# Reshaping a nanobody's interface with HPr

The surface this nanobody covered on the phosphocarrier protein HPr, from Planctomycetota, was mostly helical: a methionine-rich patch with charged residues around it. All structures and shifts in binding described here came from computation, not measurement.

Target sequence: MPDDLEQAQREVVITNRQGLHARPVMKFVDLAMQYPCEVSVINGQQRADGKSPMEMMLLVGVPGTRLTLHARGERAAAALEALAQLIDSKFGED

Starting nanobody: QVQLQESGGGLVQAGGSLRLTCALSERTFNVAAMGWFRQPPGKEREFVASLIVRTGVTHYTDSVKGRFTISRDNAENTLYLQMNSLKTEDTAVYYCAALVYDYDQGGDFSLYWGQGTQVTVSS

Backbone model:
């Protein structure tokens, strides 16, 4: 449990036309899995482990949805920068 | 067609155990992940546990960690949930779910659900 004190938080907006459907979810999860930190995705009252495709599939993520990304642990800030860039690039769609 | 069938539910006293089984209709489907969700009485469906097929990595909601174990039989494409030390708050309809590759145009994974199996834990 190295660096339990490193945390990062980032606000992002879903802007790809089809929203957070299965393909974006799998891309997000695959990227998040490359980092050792915990990753959470929050939409209001909904919270999902960013490394769990089943939890991520239950998030409501239509275009325009604001999400909070939270990471804790080693390389937390780097993880969120990478994930935010994926989202900002519309998951490579559109 | 992708179909999921749960079994193994029932009535059990608190502290007891149950093992849920979920069978996919065919072994040849390309499955990315499988998992269990539950819907307690009068509440929305909530995540319980999942397994990523390629890596074997598992995830659990906090309230079941150390008590529930998710596992999969690759040869039979069958998912299990071993539930130990059951509590009354575990009472719910349990649903199996799978992310299965859809070979329609464009190709994507779709989320498929079983019909559910009732688990009732009495005090």
């Amino acid at each position: 449990m190295p660096d339990d004190l490193e945390q990062a938080q980032r606000e992002v907006v879903i802007t790809n036309r089809q929203g957070l459907h299965a393909r974006p979810v799998m891309k997000f999860v695959d990227l998040a899995m490359q980092y050792p930190c915990e990753v959470s995705v929050i939409n209001g009252q909904q919270r999902a482990d960013g490394k769990s495709p089943m939890e991520m599939m239950l998030l409501v993520g239509v275009p325009g949805t604001r999400l909070t990304l939270h990471a804790r642990g080693e390389r937390a800030a780097a993880a969120l920068e990478a994930l935010a860039q994926l989202i900002d690039s519309k998951f490579g769609e559109d | 067609q992708v179909q999921l069938q749960e079994s193994g539910g029932g009535l059990v006293q608190a502290g007891g155990s149950l093992r849920l089984t979920c069978a996919l209709s065919e072994r040849t489907f390309n499955v990315a992940a499988m998992g269990w969700f539950r819907q307690p009485p009068g509440k929305e469906r909530e995540f319980v546990a999942s397994l990523i097929v390629r890596t074997g990595v598992t995830h659990y909601t906090d309230s079941v960690k150390g008590r529930f174990t998710i596992s999969r039989d690759n040869a039979e494409n069958t998912l299990y949930l071993q539930m130990n030390s059951l509590k009354t708050e575990d009472t719910a309809v349990y649903y199996c779910a799978a992310l299965v590759y859809d070979y329609d145009q464009g190709g994507d994974f779709s989320l498929y659900w079983g019909q559910g199996t009732q688990v009732t834990v009495s005090s």

Residues are numbered sequentially along each chain, not by an antibody scheme. Every change was made in the binder, and each trial started from the best design so far, called the baseline.

## CDR3 and CDR1 against the helices

Trial 1 combined A32G in CDR1 with L99M and L111F in CDR3. A32 had grazed the target's M26, while both leucines rested on its M54 and M57. The predicted verdict was a loss. M99 reached HPr's A22, V25, M26, P53 and M57 but left M54, F111 kept the leucine's partners, and G32 had no stable contact. The binder's W113 also lost the target's L58. Thinner packing on M54 and L58 may have mattered, though no single change could be blamed.

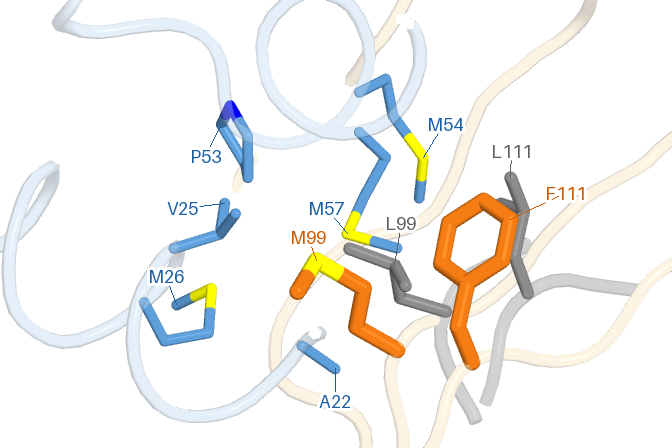
L99M and L111F, with old side chains in gray, new ones in orange and the target's A22, V25, M26, P53, M54 and M57 in blue. In every panel, a dashed line is a polar contact in that particular model; the description keeps to bonds found in a majority of the models.

Trial 2 made L99I alone, replacing a leucine that lay against HPr's M54 and M57. It left the nanobody a stronger predicted binder and became the baseline. Isoleucine kept both methionines and added the target's M26, while the binder's A97 settled against M54. Branching close to the backbone probably suited the space among these flexible, nonpolar side chains.

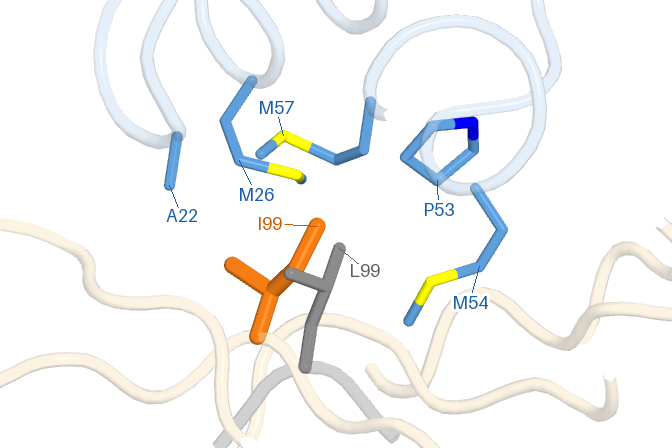
L99I beside the target's A22, M26, P53, M54 and M57.

Trial 3, F109D, replaced a CDR3 ring that lay across the target's A22, R23 and M26. Here the change raised predicted binding, and it was carried forward. D109 touched HPr's H21 and R23, formed a salt bridge with R23 and made a backbone-to-backbone hydrogen bond with A22. The binder's Y101 also came to rest on A22 and R23. Pairing with the arginine's positive charge plausibly helped repay the loss of the ring.

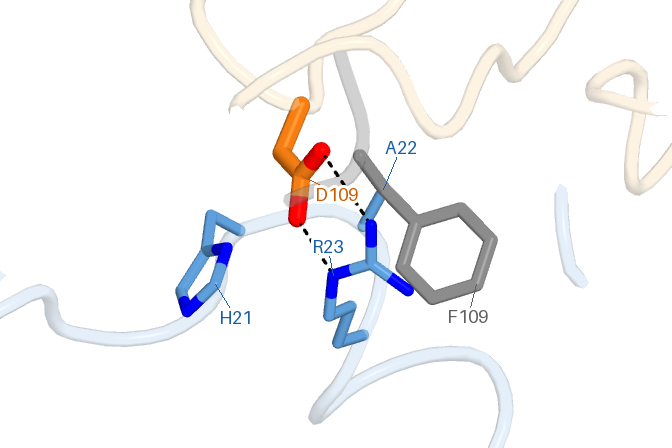
F109D near the target's H21, A22 and R23, with the old binder superposed on the new pose.

Trial 4 was L111Y, at a leucine contacting HPr's M54 and M57. With this change, modelled binding went down, so leucine stayed. Tyrosine hydrogen-bonded to the backbone of the target's L20 and A22 and touched H21, A22 and M57. It left M54, however, and the binder's D109 lost its backbone bond to A22. The new bonds apparently did not cover those costs.

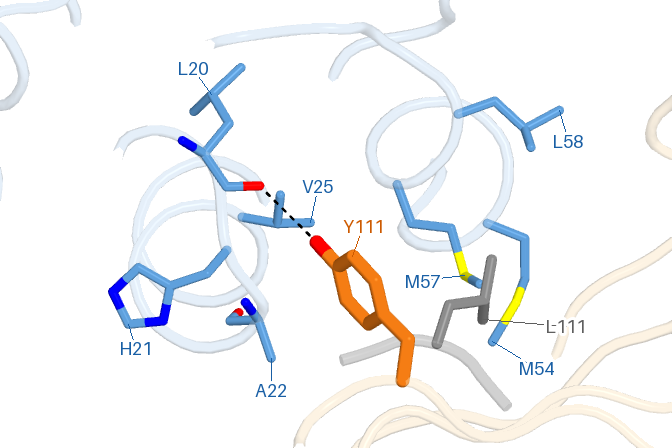
L111Y among the target's L20, H21, A22, V25, M54, M57 and L58.

Trial 5 brought together A33V, D109Y and L111F. In CDR1, A33 had touched the target's P53. D109 had engaged its H21, A22 and R23, and L111 its M54 and M57. The computed verdict was a gain, and all three changes entered the baseline. V33 spanned HPr's M26, P53 and M54, Y109 covered A22, R23 and M26, and F111 kept M54 and M57. Broader nonpolar packing may have outweighed the lost salt bridge, but the credit belonged to the set.

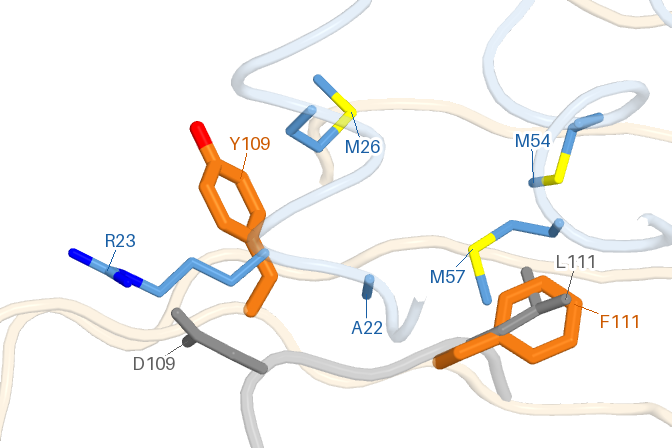
D109Y and L111F against the target's A22, R23, M26, M54 and M57, with the old binder superposed on the new pose.

## Around HPr's M54 and M33

Trial 6 combined G35K, I99M and D108L. G35 in CDR1 had just brushed the target's M54, I99 had sat among M26, M54 and M57, and D108 in CDR3 had skimmed R23. The set left a far weaker predicted binder and was dropped. No reliable model of the complex emerged. A long, charged lysine beside M54 was a plausible culprit, though it was not tested alone.

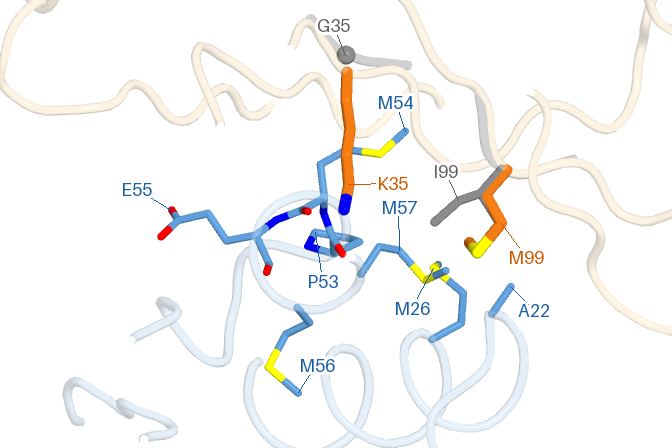
I99M and G35K, overlaid on the earlier design's pose, with the target's A22, M26 and P53 through M57.

Trial 7 made I52V and V57L in CDR2, plus A98I in CDR3. I52 had leaned on HPr's P53, while V57 and A98 had only grazed its M33 and M54, respectively. Here the changes lowered computed binding and were not kept. V52 still met P53, L57 rested on M33, and I98 remained marginal to M54. These contacts did not explain the loss.

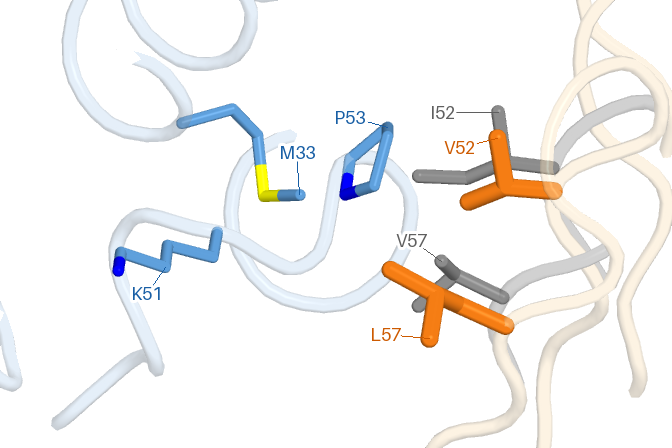
I52V and V57L near the target's M33, K51 and P53.

Trial 8, A97W, replaced a CDR3 alanine nestled against the target's M54. With tryptophan there, predicted binding went down sharply, and the baseline stood. The complex could not be modelled with confidence. Most likely the double ring did not fit where a methyl group had.

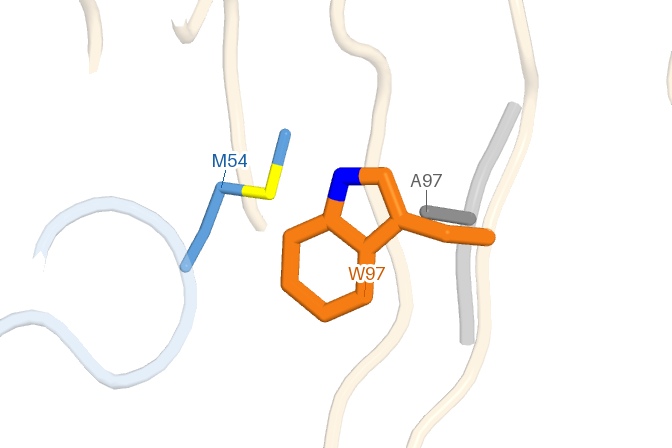
A97W beside the target's M54.

Trial 9 tried A97R at that same alanine against HPr's M54. The predicted verdict was a large loss, again without a dependable bound structure, so alanine stayed. Arginine and tryptophan differ chemically but are both large, suggesting a size limit, perhaps compounded here by burying a charge.

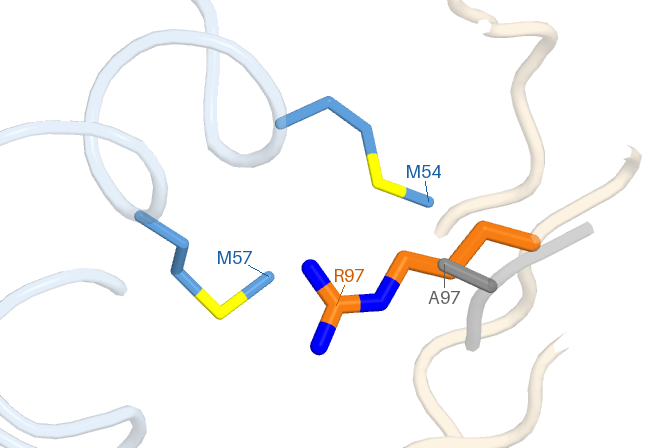
A97R with the target's M54 and M57.

Trial 10 was V57T, at the valine that skimmed the target's M33. It left the nanobody about as good a binder in the prediction, and valine was retained. Threonine made no lasting contact, so there was probably little to lose here.

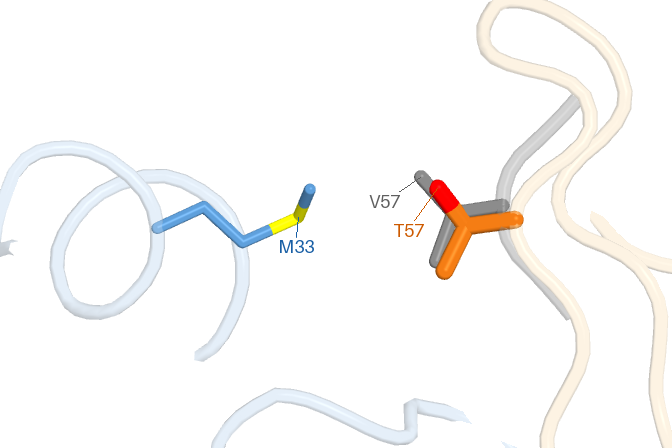
V57T near the target's M33.

## Between HPr's M26 and M54

Trial 11, V33G, removed the side chain spanning the target's M26, P53 and M54. Here the change greatly lowered predicted binding and was rejected. Glycine scarcely reached M54, and the binder's A97 lost that methionine too. This single change supported a major role for valine, probably in filling the space between helices, although glycine may also have loosened CDR1.

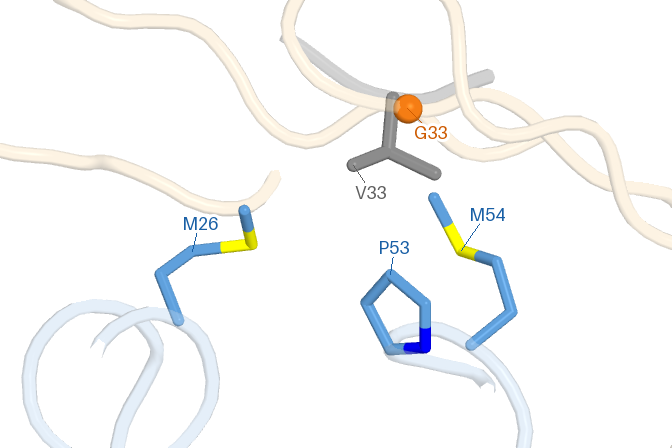
V33G facing the target's M26, P53 and M54.

Trial 12, I99L, restored the original leucine where isoleucine contacted HPr's M26, M54 and M57. With that swap, computed binding fell steeply, so isoleucine stayed. Leucine held M26 and M57 but lost M54. Since the two residues are isomers, this pointed to shape as the deciding feature, in agreement with trial 2.

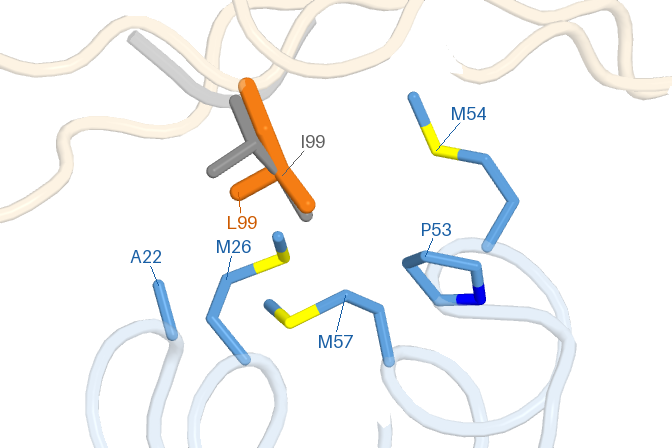
I99L among the target's A22, M26, P53, M54 and M57.

## HPr's R23 and the rim

Trial 13 made D108E, lengthening an acid that only brushed the target's R23. The modelled verdict was neutral, and aspartate remained. Glutamate also just brushed R23, so its extra reach seemed to buy nothing.

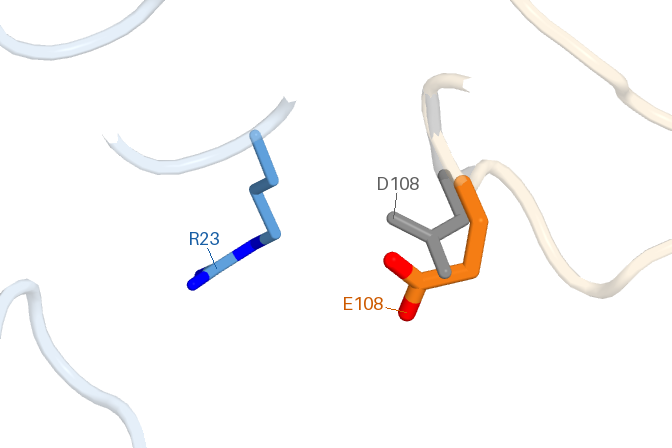
D108E near the target's R23.

Trial 14, Y109W, enlarged the ring covering HPr's A22, R23 and M26. It left a weaker predicted binder and was set aside. Tryptophan had the same partners, so the contacts offered no clear reason, though its bulk may have fitted less comfortably.

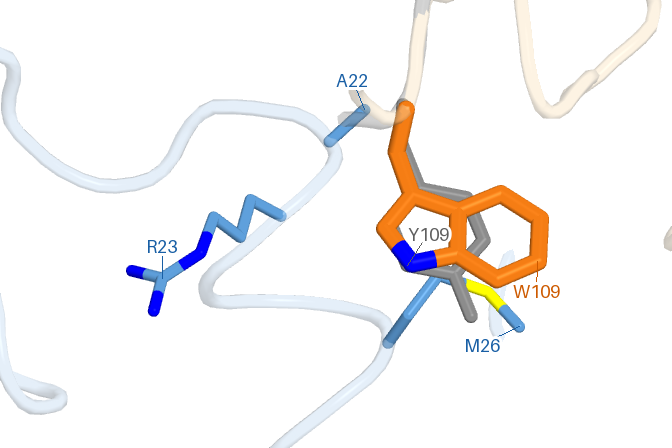
Y109W against the target's A22, R23 and M26.

Trial 15 was V57Y, back at the valine grazing the target's M33. Here the change kept predicted binding about steady and was not adopted. Tyrosine did settle on M33, suggesting that covering this methionine was worth little.

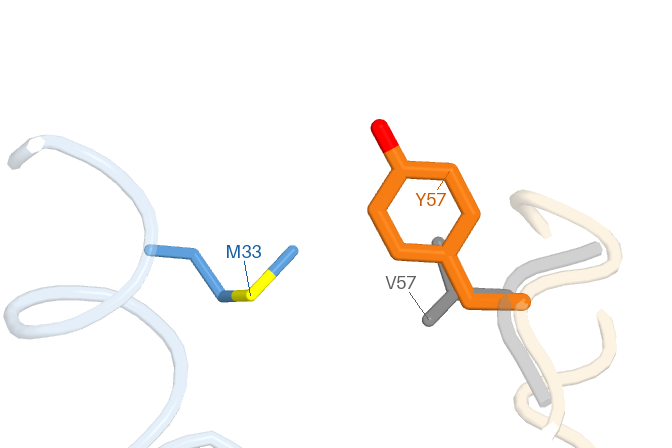
V57Y beside the target's M33.

Trial 16 made F29Y at a CDR1 residue with no persistent target contact. With tyrosine in place, computed binding stayed roughly put, as did the baseline. The new ring found no partner either, presumably lying too far from HPr.

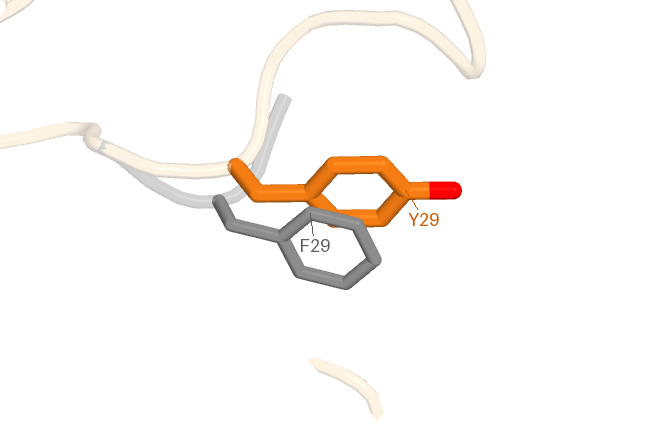
F29Y, with no target residue close enough to draw.

## The loops facing HPr's R23, D30 and M54

Trial 17 combined G35N, D108Y and S110I, at residues that had lightly touched the target's M54, R23 and A22, respectively. The predicted verdict was a large loss, and none was kept. There was no trustworthy complex to inspect. As in trial 6, positions 35 and 108 had changed together, so crowding at 35 remained only a suspicion.

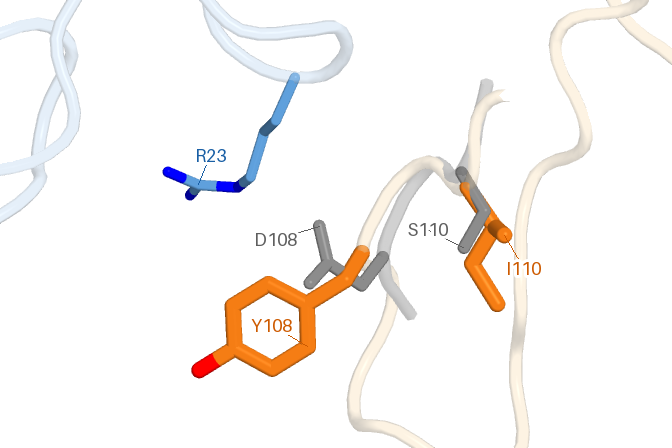
D108Y and S110I near the target's R23, with the variant overlaid on the earlier design's pose.

Trial 18, R54Q, removed the charge from a CDR2 arginine that hardly reached HPr's D30. It left an about equally good predicted binder, and arginine stayed. Glutamine had no stable contact, implying that the nearby opposite charges had contributed little.

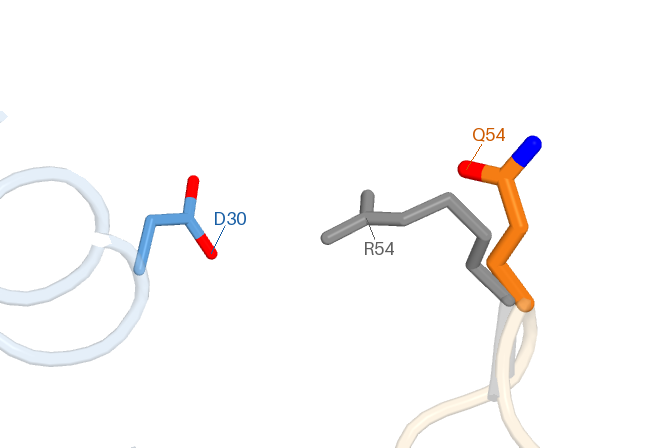
R54Q near the target's D30.

Trial 19 tested G35L alone, at the glycine bordering the target's M54. Here the change lowered predicted binding drastically and was discarded. No credible bound arrangement was found. Even a nonpolar side chain fared badly, so lack of room was the simplest reading, and it also fitted the lysine and asparagine variants.

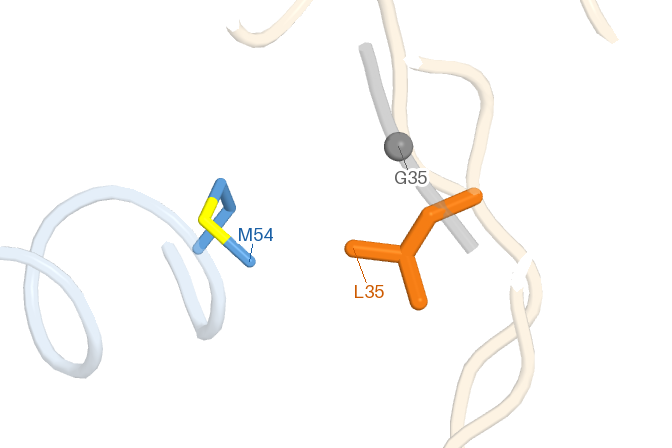
G35L beside the target's M54.

## The whole interface

The best design was the one from trial 5. It carried A33V, L99I, F109Y and L111F relative to the start and was predicted to bind far better than that nanobody.

Final sequence: QVQLQESGGGLVQAGGSLRLTCALSERTFNVAVMGWFRQPPGKEREFVASLIVRTGVTHYTDSVKGRFTISRDNAENTLYLQMNSLKTEDTAVYYCAAIVYDYDQGGDYSFYWGQGTQVTVSS

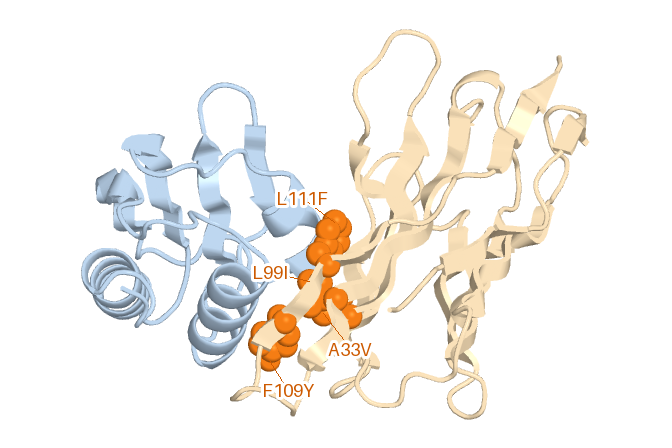
The final complex, with the target in pale blue, the binder in pale orange and side chains that differ from the start as orange spheres.

The predictions favored a closely fitted nonpolar surface over HPr's M26, P53, M54 and M57. The clearest preferences were for the binder's β-branched V33 and I99, alongside tiny G35 and A97. Its F37, F47, S50 and F111 also surrounded the target's M54, although F111 was never tested alone. In CDR2, I52 rested on HPr's P53, and H59 hydrogen-bonded to the backbone of its K51.

Near the target's R23, binder position 109 had two workable options: aspartate forming a salt bridge, or tyrosine lying across A22, R23 and M26 in the company of V33 and F111. Single changes at the binder's peripheral positions 29, 54, 57 and 108 made little predicted difference.

The predictions argued against bulk at 35 or 97, glycine at 33, leucine at 99, tryptophan at 109 and tyrosine at 111. When a substituted side chain gave up its packing on HPr's M54, new contacts elsewhere did not rescue modelled binding.